# Side-chain changes in a nanobody designed against ribonuclease Z

The starting design is a 118-residue nanobody modelled against ribonuclease Z from Bacillota.

Target: MEVILTLENRNGMLFNHRRLSRDRRVCEKILDYSNEKELWMNAYSRKLFTDLTDINSIQVDEEFLDKSQSICFVENQDITPYLPKIDTLVLFQWNRDYPADFFFTVDLSQWNLISTEDFEGTSHEKITMEVYKKDL

Starting nanobody: QVQLVESGGGLVQAGGSLRLSCVVSGSDFDEDITGWYRQAPGKQRELVAAIRNAGRIYYVDSVKGRFTISKDNAKKTVYLQMNSLKPEDTADYFCNLVRNGPYGGSVWGQGTQVTVSS

Folding the sequences together gives this model.
């Protein structure tokens, strides 16, 4: 299973139960990465794709981390309980400092960075897409 | 073709210091992600430190405050300064480079052995 997350500079994910930021280019990169595979998310995250989607197999389910064997876009849940079934982490770095109260805590020392790409967002000068794999 | 050559490993007593160097050729270097991994016999390879995009630096918790990663873009060299060495730091240390861009790839050095005696 692959998990996609968006992080600010201190690995923050949320503040007061809300996403820290959004960018249309990130949503487009997520869709391109999924590339006809099933892309799973909850209803909160699905709203980000309202104007962009109907061309991909987006699956909306509040238990998506339990049910998916494909690609999950996670904004507002701790993925730590699911680590045994995760082989790929895709991290979008905002390259910004945002206030946060919910954090990504996975120890990346056990993961291999296999690709990195900087791109310009619609409202962010530089966003970085990083792909980590657990095994070679 | 990109090549990475590590040096600076060796035998050192606990509490000692070593400086590892990784010279990169065949790459622009400046925008690439560079880092150090280590692997002890019979153990999984572990990311130790990395210089990521926008100058962000990662350290594994076990080396924070003891190890310092740096780079010299003019010399296309990545350094790992290892202070207050412990026996558990004994491993092969590998330099890694991940090329920035949509067709980026990962390149590894041959490794340099670090042995810390008690």
């Amino acid at each position: 299973m692959e998990v996609i997350l968006t992080l600010e500079n201190r690995n923050g994910m949320l503040f007061n139960h809300r996403r820290l930021s959004r960018d249309r280019r990130v949503c487009e990169k997520i869709l391109d990465y999924s590339n006809e595979k099933e892309l799973w998310m909850n209803a909160y995250s699905r709203k980000l794709f309202t104007d962009l989607t109907d061309i991909n197999s987006i699956q909306v389910d509040e238990e998506f981390l339990d049910k998916s064997q494909s690609i999950c876009f996670v904004e507002n849940q701790d993925i730590t309980p699911y680590l045994p079934k995760i082989d790929t982490l895709v991290l979008f770095q905002w390259n910004r400092d945002y206030p946060a109260d919910f954090f990504f805590t996975v120890d990346l020392s056990q993961w291999n960075l296999i690709s990195t790409e900087d791109f310009e967002g619609t409202s962010h000068e530089k966003i970085t897409m990083e792909v980590y794999k657990k095994d070679l | 073709q990109v090549q990475l050559v590590e040096s600076g490993g060796g035998l050192v007593q606990a509490g000692g210091s070593l400086r590892l160097s990784c010279v990169v050729s065949g790459s622009d270097f400046d925008e690439d992600i560079t880092g150090w991994y280590r692997q002890a016999p019979g153990k999984q390879r572990e990311l130790v430190a990395a210089i990521r995009n926008a100058g962000r630096i990662y350290y594994v918790d076990s080396v924070k405050g003891r190890f310092t990663i740096s780079k010299d873009n003019a010399k296309k060299t990545v350094y790992l300064q290892m202070n207050s060495l412990k026996p558990e730091d004994t491993a092969d240390y590998f330099c890694n480079l991940v090329r920035n861009g949509p067709y980026g790839g990962s390149v590894w050095g041959q490794g340099t052995q670090v042995t810390v005696s008690s």

Numbering runs sequentially along each chain, without an antibody scheme. The nanobody's framework meets a target helix at S109, while its three binding loops, the CDRs, lie against the strand from L113 to D118 and nearby residues such as E130.

All structures and outcomes here are computed, not measured. Each candidate makes one change to the parent, the best design so far.

## R56F

R56, in the nanobody's CDR2, only grazes target N9, Q93 and N95. What does an aromatic ring do here?

Prediction: The change is computed to be unfavorable, and the candidate has no reliable pose. These polar surroundings may suit arginine better than a hydrophobic side chain.

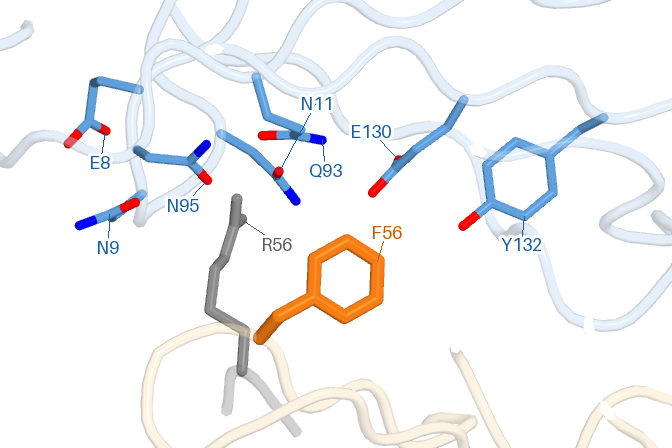
R56F near target N9, Q93, N95 and E130, with the old side chain gray, the new one orange and target residues blue. The close-ups each come from a single predicted structure, whose polar contacts are dashed; a bond that most other predictions lack is treated as absent in the text.

## P102A

In CDR3, P102 rests against target E117. How does alanine compare?

Prediction: Predicted affinity decreases, and the binding position becomes uncertain. Proline restricts the backbone, so it may hold the loop in a useful shape.

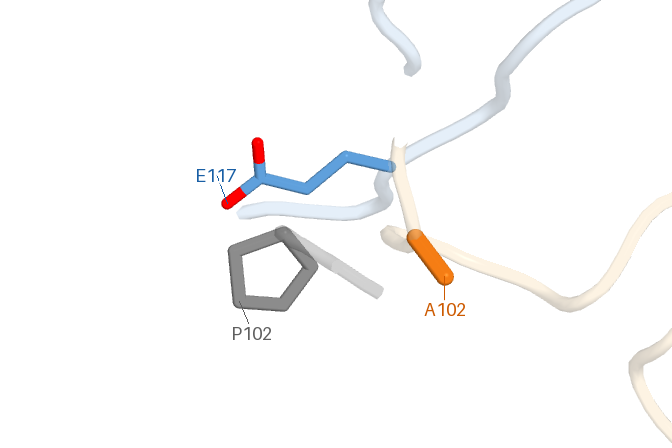
P102A beside target E117, overlaid on the parent's pose.

## I33L

I33, in CDR1, presses against target L113 and T116. What happens with its isomer, leucine?

Prediction: This is a predicted loss, with no dependable placement on the target. Leucine branches farther from the backbone, which may put bulk where there is little room.

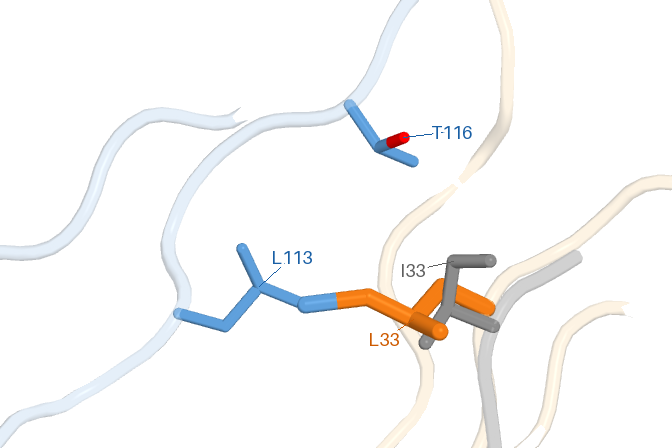
I33L with target L113 and T116.

## P102T

Threonine offers a branch and a hydroxyl. Can it replace the nanobody's P102 against target E117?

Prediction: The predicted effect is negative, again without a trustworthy pose. Two different replacements faring poorly suggests that the proline ring itself matters.

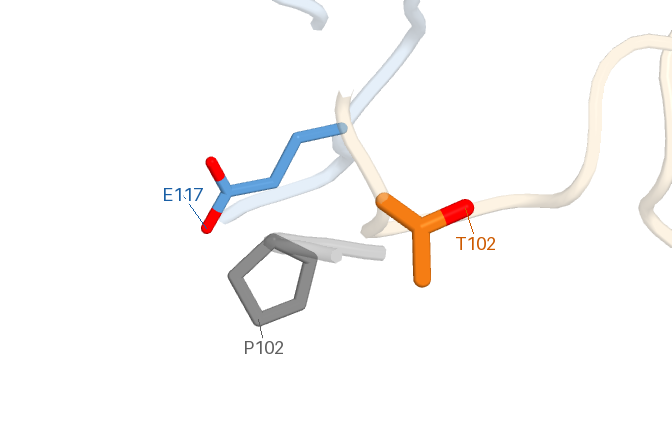
P102T overlaid on the parent's pose, next to target E117.

## R99K

R99, in CDR3, just brushes target T116. What follows from swapping one positive side chain for another?

Prediction: Predicted affinity increases, and the R99K candidate becomes the parent. Lysine's own contact with T116 is equally marginal, but the nanobody's R56 now touches target N9 and hydrogen-bonds to it. The benefit may therefore be indirect.

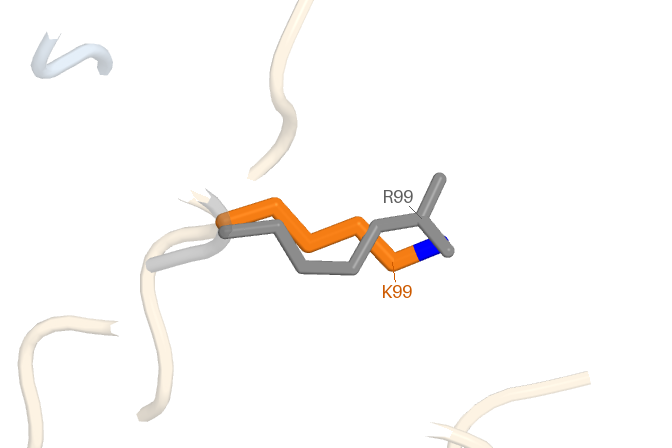
R99K, with no target residue close enough to draw.

## G101T

The nanobody's G101 forms a backbone-to-backbone hydrogen bond with target T116. What does adding a side chain do?

Prediction: Threonine is computed to be unfavorable. The hydrogen bond survives, so the contacts do not explain the result. The loop may need glycine's freedom to adopt unusual backbone angles.

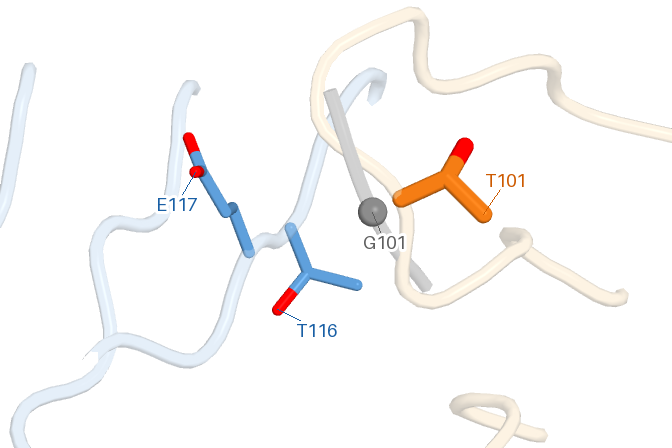
G101T alongside target T116 and E117.

## D30E

D30, in CDR1, has no lasting contact with the target. Does a longer acidic side chain make a difference?

Prediction: Predicted affinity is essentially unchanged, and the parent keeps D30. Glutamate finds no steady partner either.

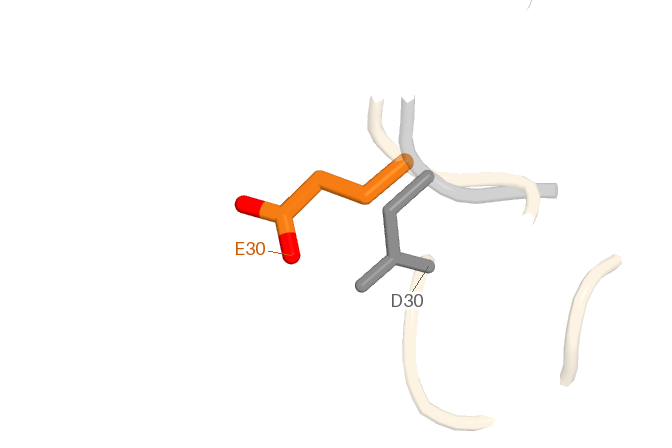
D30E, with no target residue within drawing range.

## R52F

R52, in CDR2, forms a salt bridge with target E130. How does phenylalanine fare in its place?

Prediction: The result is a large predicted gain, and R52F joins R99K in the parent. The ring lies against target L113 and E130, and the nanobody's Y37 gains contact with target N112. Covering the hydrophobic L113 is probably worth more than the salt bridge, whose charges water could satisfy anyway.

The gain comes even though the nanobody's N53 loses its hydrogen bond to target T116 and its contact with T128, and R56 loses its hydrogen bond to target N9.

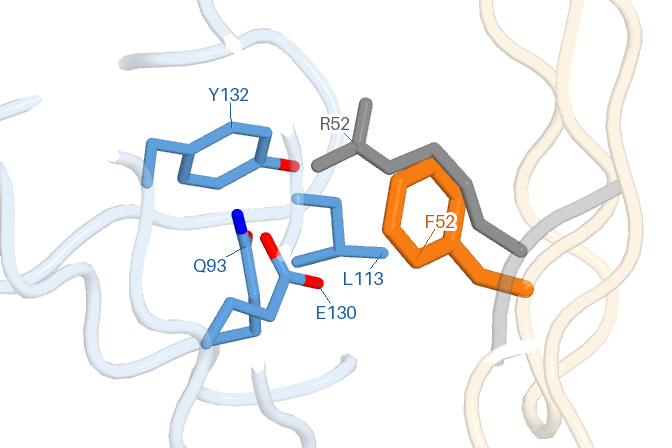
R52F among target Q93, L113, E130 and Y132.

## A54L

A54, in CDR2, touches target N95. What does a larger hydrophobic side chain bring?

Prediction: The predicted effect is neutral, so A54 stays. Leucine reaches target K126 as well as N95, but these polar neighbors probably offer little reward for hydrophobic bulk.

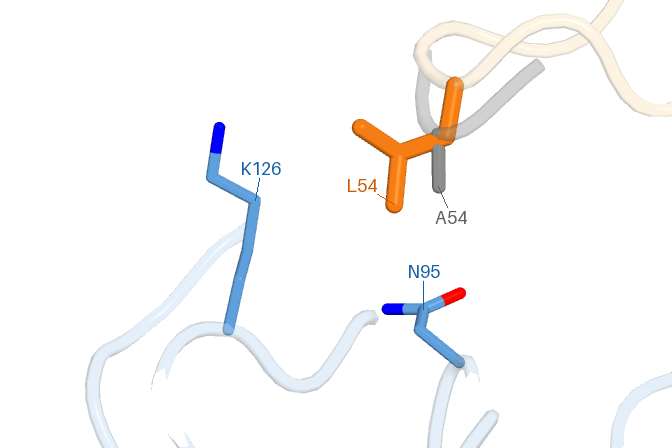
A54L near target N95 and K126.

## N53D

The nanobody's N53 hydrogen-bonds to target D118. What if it takes on a negative charge?

Prediction: Predicted affinity decreases. Aspartate forms a salt bridge with target K126, but gives up the hydrogen bond and sits near the equally negative D118. Repulsion and the missing donor likely outweigh the new pairing.

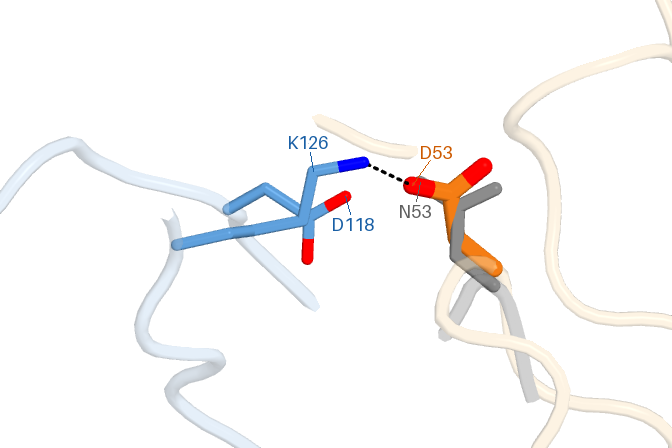
N53D with target D118 and K126.

## V98N

V98, in CDR3, nestles against target L113, S115 and T116. How does polar asparagine fit?

Prediction: The change is computed to be strongly unfavorable. Asparagine retains only the L113 contact. The nanobody's I33 also loses touch with target L113, and its Y37 with target N112. An amide without a hydrogen-bond partner seems poorly suited to this close-fitting patch.

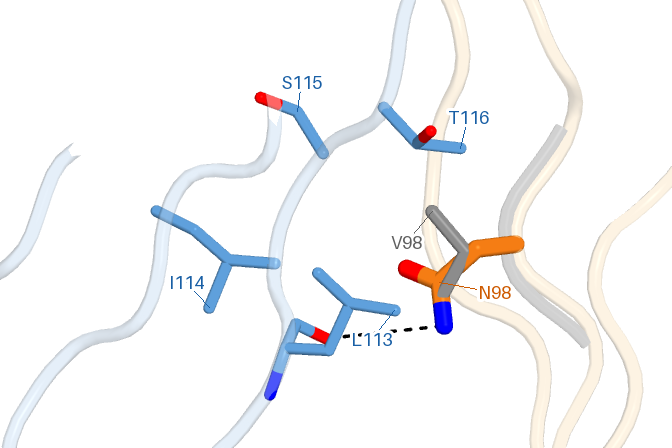
V98N against the target strand from L113 to T116.

## Y58L

In the current parent, Y58 of CDR2 leans on target L108 and hydrogen-bonds to the backbone of S109. What does leucine do there?

Prediction: Predicted affinity decreases sharply. Leucine still touches L108, but its side chain cannot hydrogen-bond, and the nanobody's Y37 loses contact with target N112. Tyrosine probably anchors this end of the interface through both its ring and its hydroxyl.

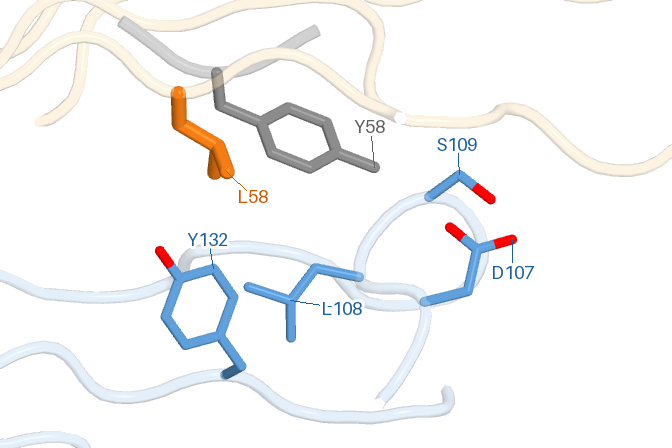
Y58L near target D107, L108, S109 and Y132.

## I33A

The nanobody's I33 still sits against target L113 and T116. What happens when it is trimmed to alanine?

Prediction: The predicted effect is strongly positive, and I33A is carried forward. Alanine touches T116 but no longer L113, so added contact does not explain the gain. Relief of crowding would fit both this result and the earlier one with leucine, although that parent lacked F52.

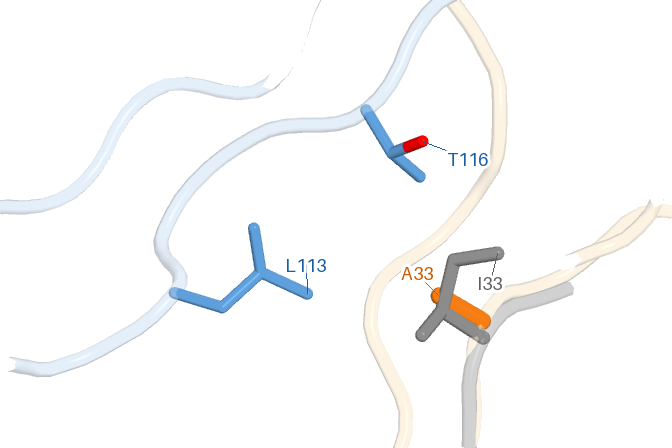
I33A beside target L113 and T116.

## G104N

G104, in CDR3, makes only glancing contact with target I114. Does asparagine alter the picture?

Prediction: Predicted affinity holds about level, and the parent retains G104. Asparagine merely skims target I114 and S115, apparently too lightly to matter.

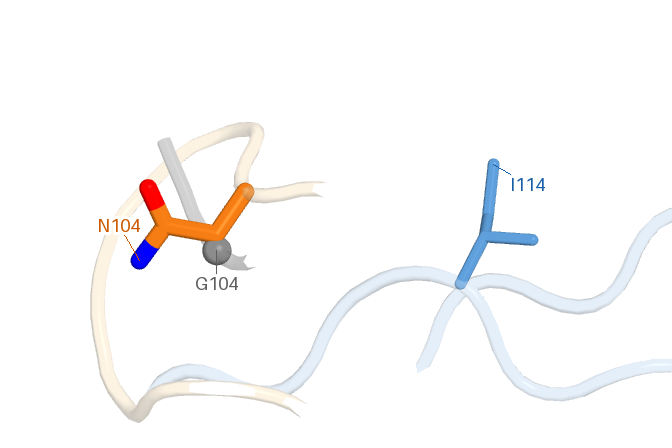
G104N near target I114.

## R56I

The nanobody's R56 now rests on target Q93 and forms a salt bridge with E130, the former partner of R52. How does isoleucine compare?

Prediction: This is a large predicted loss. Isoleucine touches target N9 instead, and the salt bridge disappears. The nanobody's N53 regains its hydrogen bond to target T116, but A33, Y37 and F52 lose their contacts with target T116, N112 and E130, respectively. As with phenylalanine, a hydrophobic residue seems a poor match for this polar patch.

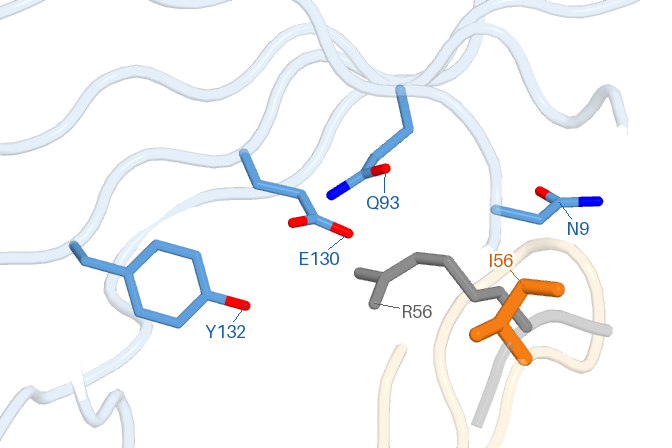
R56I among target N9, Q93, E130 and Y132.

## The resulting design

The best design combines R99K, R52F and I33A. Its predicted affinity is far higher than that of the start, and its interface is modelled with confidence.

Final nanobody: QVQLVESGGGLVQAGGSLRLSCVVSGSDFDEDATGWYRQAPGKQRELVAAIFNAGRIYYVDSVKGRFTISKDNAKKTVYLQMNSLKPEDTADYFCNLVKNGPYGGSVWGQGTQVTVSS

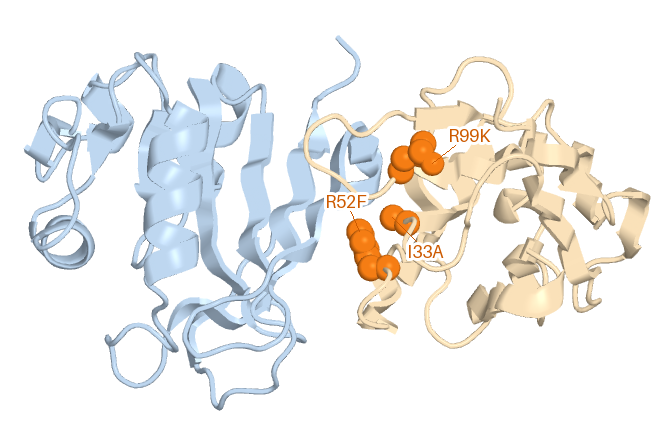
The final complex, with the target pale blue, the nanobody pale orange and the changed side chains as orange spheres.

## What this target wants

Around target L113 and T116, the predictions favor well-fitted nonpolar side chains on the nanobody: phenylalanine at 52, valine at 98 and a small alanine at 33. Leucine at 33 and asparagine at 98 look best avoided.

Toward the polar edges, they favor nanobody R56 by target E130, a neutral hydrogen-bond donor at 53 facing target D118, and Y58 against target L108 and S109. They disfavor hydrophobic residues at 56, negative charge at 53 and leucine at 58.

In CDR3, they favor keeping G101 and P102 along target T116 and E117, with lysine over arginine at 99. The changes tried at nanobody positions 30, 54 and 104 make little predicted difference. Framework Y37, E46, L47 and V60, along with N100 in CDR3, also contact the target but remain untested.